The target was a DUF2829 domain-containing protein from Enterobacterales.

Target sequence: MNFGQAIEAVKSGAKIYREGWNGKGQFVIKAGGYTVKESRPGSDYAKHGIGLGEEFTIAAHLDLKNAQGVMQPGWVPSQGDMFAEDWLAEPVAE

Starting minibinder sequence: MSEEERITLFKYRLYKETKEAYIRRVEENPESYDADEVQMTLEWYDDPIDHFEQELEEIRRRAQ

Folding the sequences together gives this model.
């Protein structure tokens, strides 16, 4: 599928990846899109004075599970990713 | 289980399991990691884990 189709799939809760990522277990999911009532004590948000006794919003964004199995918040597609046609989408399995 | 619950449970498990994998990697080679960066990374994981746990609770409550 193309990138536009992949974006619609990830917005619906699918994980998306490129065939060219060579089966390294990498995929992208939609994250965020919610309001936090207050920052966790000791969090980076709290340390910088954000969400101290007040709500804040974590905007919708993409997170990548990378080749090392680590989540990378705020994944941004490259130009190559945006014009790629080797996108695949998988619904979450039970 | 609804599709909404399946998606939320998957995300909960995803962040939980990737946090555990990060912990194991640090434990295998602790001298390669800065202690403050490790603490910050672990704290970052806790936010989405808590969120999806709360979302699951709400989804399950609505299904009654």
């Amino acid at each position: 599928m193309n990138f536009g189709q992949a974006i619609e799939a990830v917005k619906s809760g699918a994980k998306i990846y490129r065939e060219g990522w060579n089966g390294k277990g990498q995929f992208v999911i939609k994250a965020g899109g919610y309001t936090v009532k207050e920052s966790r004590p000791g969090s980076d948000y709290a340390k910088h004075g954000i969400g101290l006794g007040e709500e804040f919003t974590i905007a919708a964004h993409l997170d990548l599970k990378n080749a090392q199995g680590v989540m990378q918040p705020g994944w941004v597609p490259s130009q190559g990713d945006m014009f790629a046609e080797d996108w695949l989408a998988e619904p979450v399995a039970e | 289980m609804s599709e909404e619950e399946r998606i939320t449970l998957f995300k909960y498990r995803l962040y939980k399991e990737t946090k555990e994998a990060y912990i194991r990697r640090v434990e295998e080679n602790p001298e390669s990691y800065d202690a403050d960066e490790v603490q910050m990374t672990l704290e970052w994981y806790d936010d989405p884990i808590d969120h999806f746990e709360q979302e699951l609770e709400e989804i399950r409550r609505r299904a009654q």

All structures and outcomes described here were predicted by computation, and none was measured.

The first candidate carried R6Y in binder helix 1. The starting design had no reliable placement on the target, so R6 had no assignable contacts. The edit was predicted to be harmful. The variant could not be placed either, leaving no structural explanation, and the start remained the current lead.

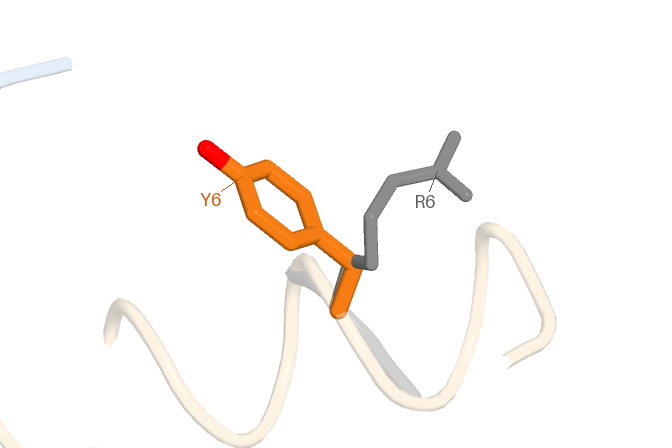
R6Y, with the old binder overlaid on the new pose; close-ups show old side chains in gray, new ones in orange and target residues in blue, though none is near enough to appear here. Dashes in these pictures mark polar contacts in a single prediction; only those that persist from model to model count as bonds in the text.

T18G removed a helix 1 side chain whose partners were likewise undefined. It too was predicted to be harmful. The binding mode stayed unresolved, although glycine's flexibility may have destabilized the helix.

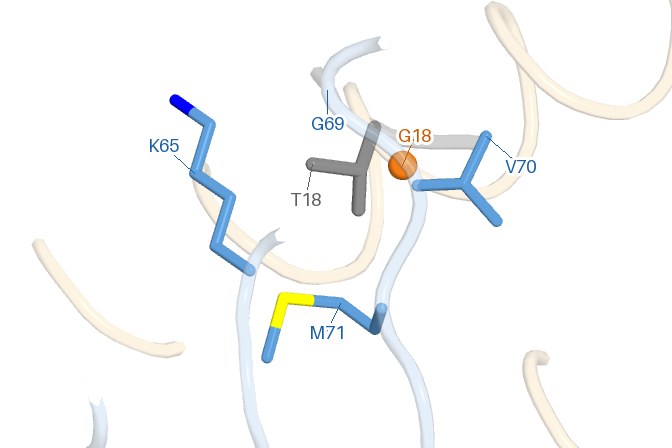
T18G beside target K65, G69, V70 and M71.

E43A replaced a helix 2 glutamate, also without defined contacts. Predicted to be helpful, this candidate became the current lead. The binder now adopted a credible pose, with A43 against target R40 and S43. A small, helix-favoring side chain probably fitted this loop better than a long, charged one.

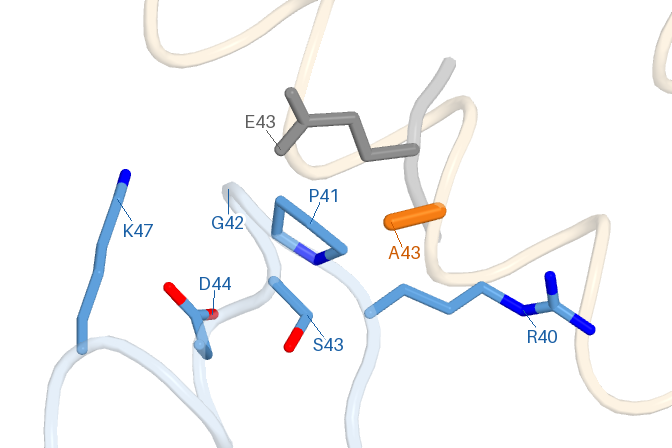
E43A with target R40, P41, G42, S43, D44 and K47.

L14M altered a helix 1 leucine that rested on target F27, I29 and M71. The edit was predicted to be very harmful. No dependable pose remained, suggesting that flexible methionine, though hydrophobic, could not reproduce leucine's fit on this nonpolar patch.

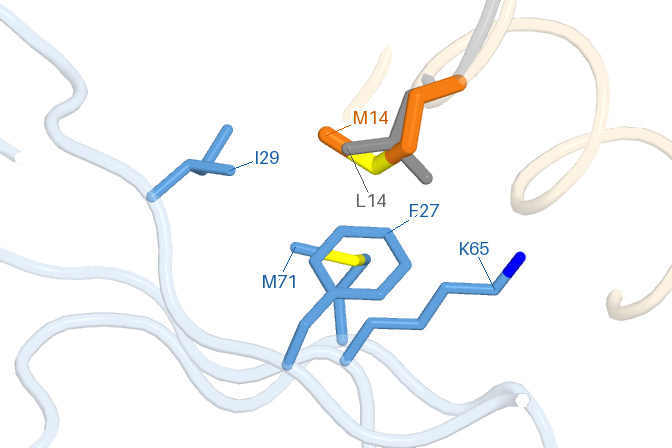
L14M near target F27, I29, K65 and M71.

Y15W changed the adjacent tyrosine, which contacted target I29 and M71 and hydrogen-bonded to target D63. The predicted effect was strongly harmful, and the binder's placement became uncertain. Tryptophan lacks the hydroxyl that probably engaged D63, and its larger ring may have fitted poorly.

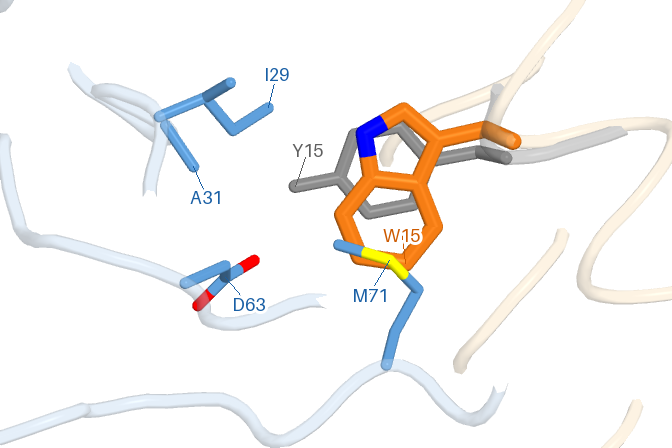
Y15W overlaid on the earlier design's pose, with target I29, A31, D63 and M71.

D36A removed a helix 2 carboxylate that only grazed target K47. It was predicted to be harmless but brought no gain, so it was not kept. A36 made similarly marginal contact, implying that the opposite charges had contributed little.

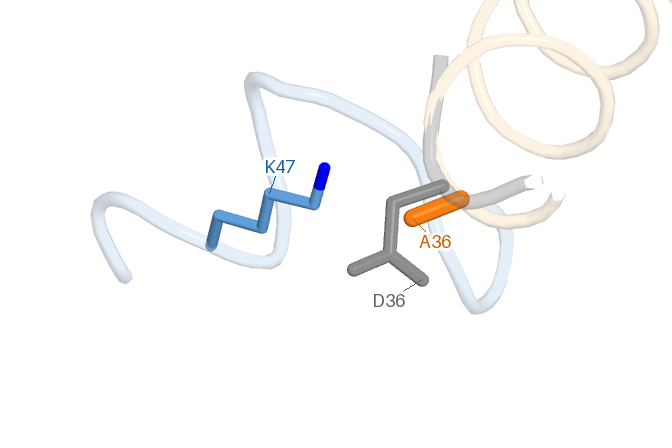
D36A next to target K47.

R6K exchanged one basic residue for another where the current lead touched target E94. This edit was also predicted to be harmless, and the current lead stood. K6 retained the contact and formed a salt bridge with E94, perhaps worth little at the target's potentially mobile C-terminus.

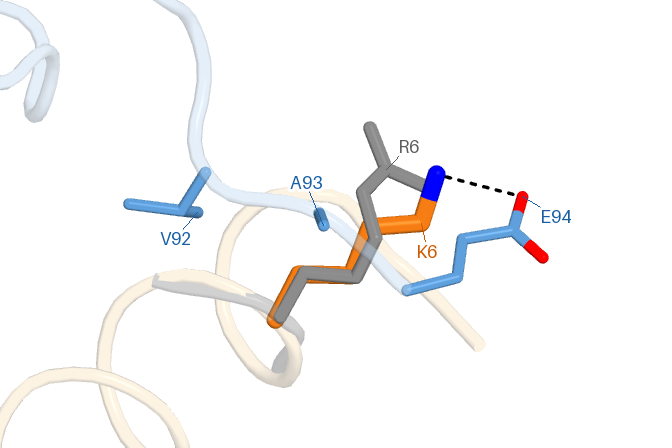
R6K alongside target V92, A93 and E94.

L14I substituted an isomer for the leucine lying against target F27, I29 and M71. The candidate was predicted to be harmful and yielded no trustworthy complex. Isoleucine branches closer to the backbone, so the result suggested that shape mattered here as well as hydrophobicity.

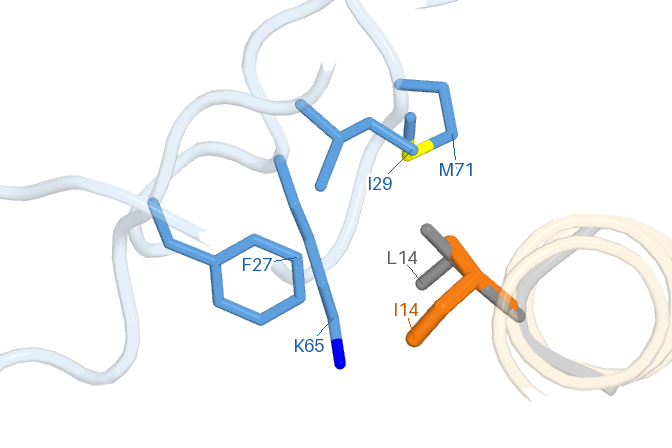
L14I with target F27, I29, K65 and M71.

P48N replaced a helix 2 proline in faint contact with target Y34. The edit was predicted to be highly harmful, leaving the binder without a well-defined position. So slight a contact did not explain the loss; proline's rigidity may have set the local backbone shape.

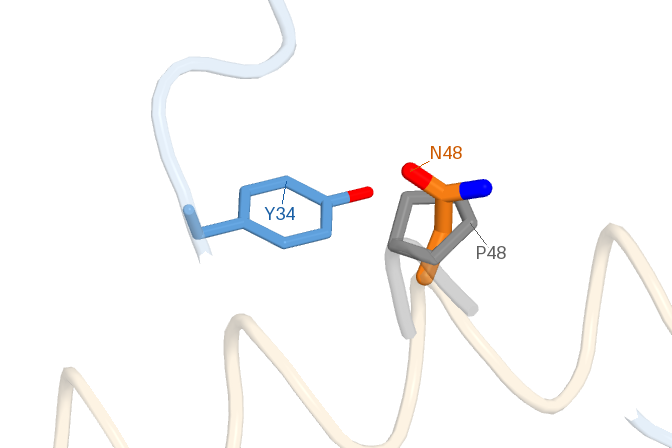
P48N superimposed on the earlier design's pose, near target Y34.

D50N neutralized a helix 2 aspartate that formed a salt bridge with target R40. A very harmful effect was predicted, and the pose was no longer reliable. Because asparagine is nearly the same size, the missing charge was the likely cause.

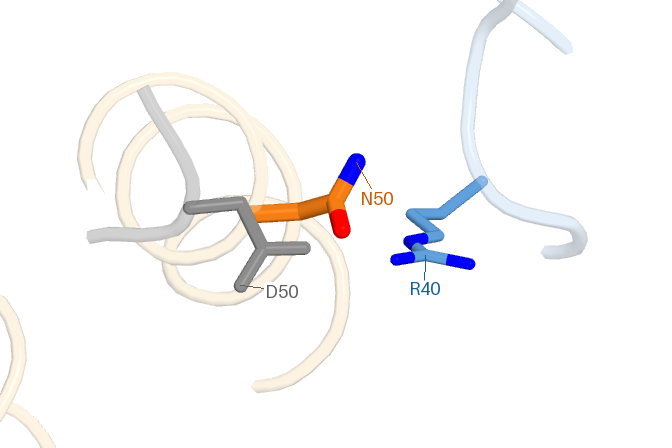
D50N beside target R40.

F10R changed a helix 1 phenylalanine that lay against target F27 and V92. This was predicted to be severely harmful. The binder could not be placed with confidence, plausibly because a charged group was a poor substitute for an aromatic ring on these nonpolar partners.

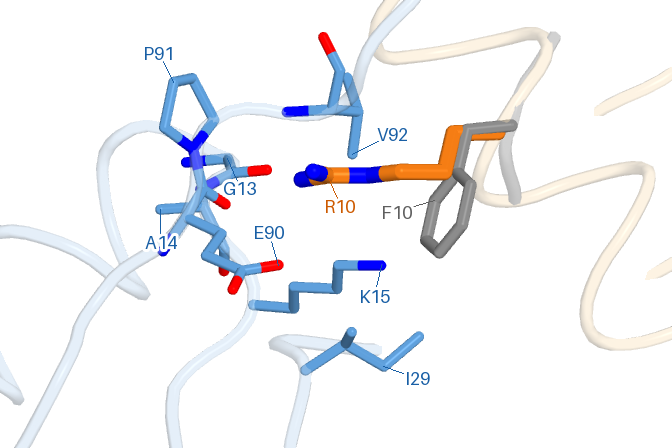
F10R overlaid on the earlier design's pose, with target residues including G13, K15, I29, E90 and V92.

M40S shortened a helix 2 side chain that contacted target D44. The edit was predicted to be helpful and joined E43A in the current lead. S40 sat against target S43 instead. As at binder position 43, a smaller residue probably suited the close approach to this polar stretch.

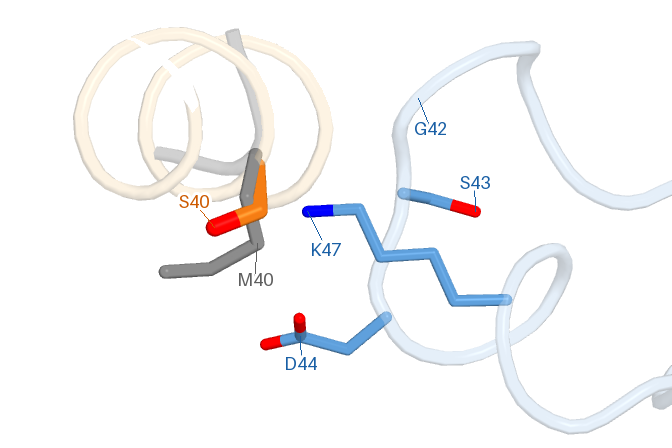
M40S near target G42, S43, D44 and K47.

P48F put an aromatic ring in place of the proline that brushed target Y34. It was predicted to be very harmful. F48 did settle against Y34, and binder T18 gained contacts with target K65, G69 and V70, but binder D47 lost its contacts with target V36 and I58. Together with P48N, this suggested that proline's backbone geometry mattered more than added side-chain contact.

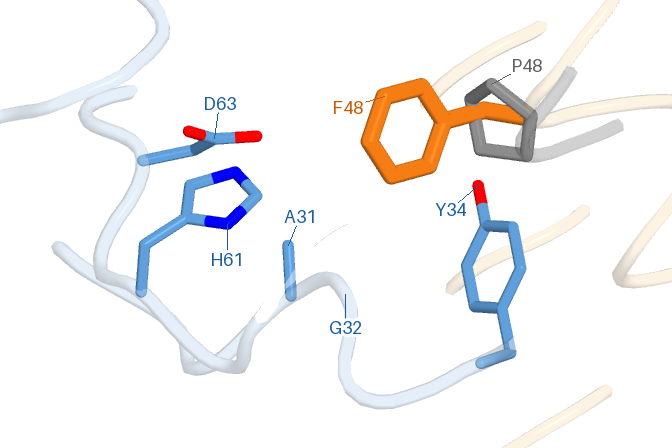
P48F with target A31, G32, Y34, H61 and D63.

A21R lengthened a helix 1 residue that had no consistent contact with the target. Predicted to be helpful, the edit was carried into the current lead. R21 reached target G69, while binder T18 gained contacts with target K65 and V70, and binder R25 with target Q68. Arginine's reach probably helped seat this part of the helix against the target's turn around G69.

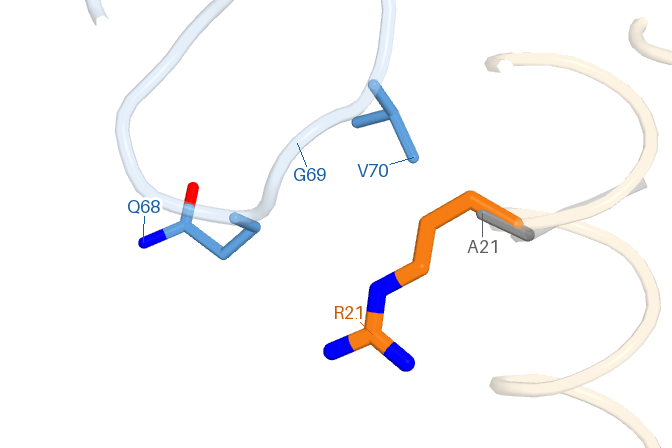
A21R beside target Q68, G69 and V70.

R25L replaced the helix 1 arginine that now leaned on target Q68. This edit was predicted to be helpful as well, and the candidate became the current lead. L25 only skimmed target Q68 and V70, so its contacts did not account for the gain. Removing a positive charge one turn from binder R21 may have eased repulsion within the helix.

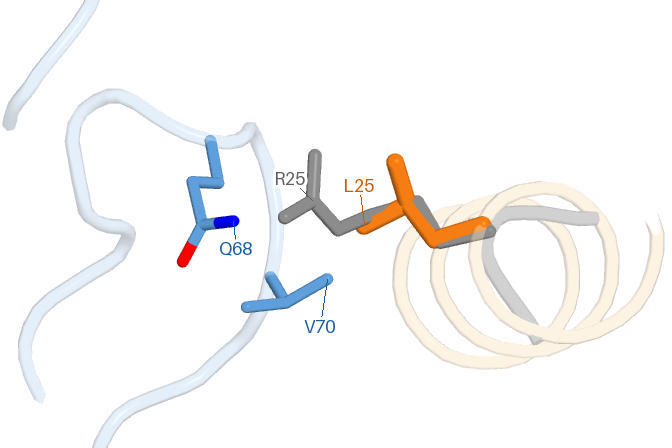
R25L next to target Q68 and V70.

R13Q neutralized a helix 1 arginine with no persistent partner on the target. The prediction was that the edit was harmless, and the current lead was unchanged. Q13 also made no lasting contact, consistent with a position outside the interface.

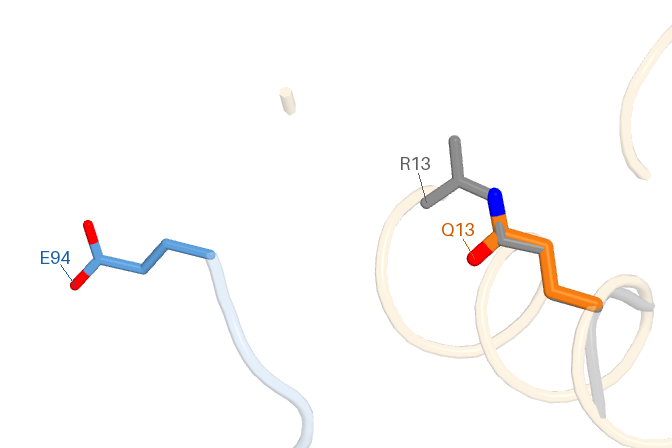
R13Q with target E94.

T18K altered the threonine that by now nestled against target K65, V70 and M71. It was predicted to be strongly harmful, and no convincing pose emerged. A long cationic side chain may have crowded the site and repelled K65. Considered with T18G, the result pointed to a need for a compact side chain.

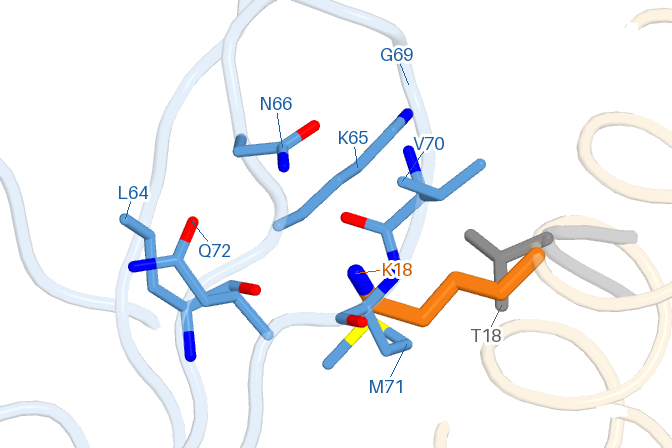
T18K superimposed on the earlier design's pose, with target residues including K65, G69, V70 and M71.

L14K introduced a charge in place of the leucine covering target F27, I29 and M71. The effect was predicted to be very harmful. The complex became ill-defined, probably because lysine both lacked leucine's shape and was costly to bury on a hydrophobic surface.

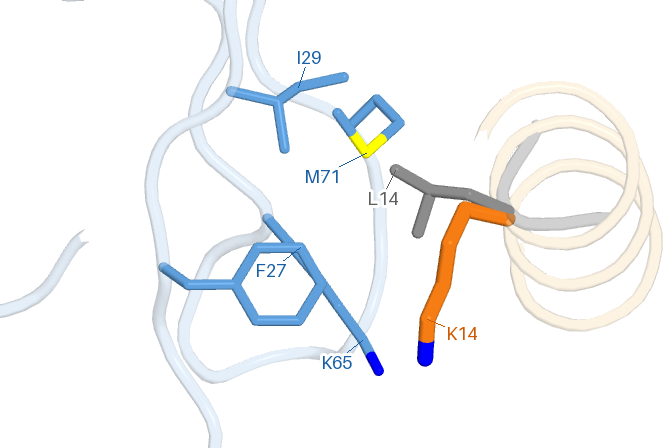
L14K near target F27, I29, K65 and M71.

The best design overall was the R25L candidate, which combined E43A, M40S, A21R and R25L. It ranked far above the start in the predictions and had a confidently modelled interface.

Final sequence: MSEEERITLFKYRLYKETKERYIRLVEENPESYDADEVQSTLAWYDDPIDHFEQELEEIRRRAQ

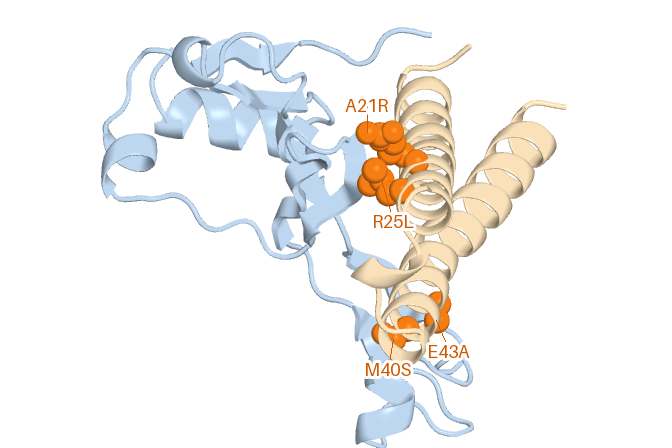
The whole final complex, with the target in pale blue, the binder in pale orange and side chains that differ from the start as orange spheres.

The predictions favored a binder that engaged this target with both helices. In helix 1, aromatic F10, leucine at 14 and Y15 covered the nonpolar surface formed by target F27, I29, M71 and V92, with Y15 also hydrogen-bonding to target D63. Binder I7 and K11 extended this face but were not varied. Farther along, compact T18 fitted against target K65, V70 and M71, and long R21 reached target G69 and V70 and hydrogen-bonded to the backbone of target Q68. Leucine was preferred to arginine at binder position 25.

In helix 2, the predictions favored small residues at 40 and 43 against target S43, proline at 48 and a negative charge at 50. Binder D47 and D50 both formed salt bridges with target R40. Binder W44 and Y45 added aromatic contacts with target M71, although they, like D47, were not varied.

The edits R6K, R13Q and D36A made little predicted difference. The changes to avoid, by these predictions, were charge at binder positions 10 or 14, even conservative replacements of L14, tryptophan at 15, glycine or lysine at 18, tyrosine at 6, loss of P48 and neutralization of D50.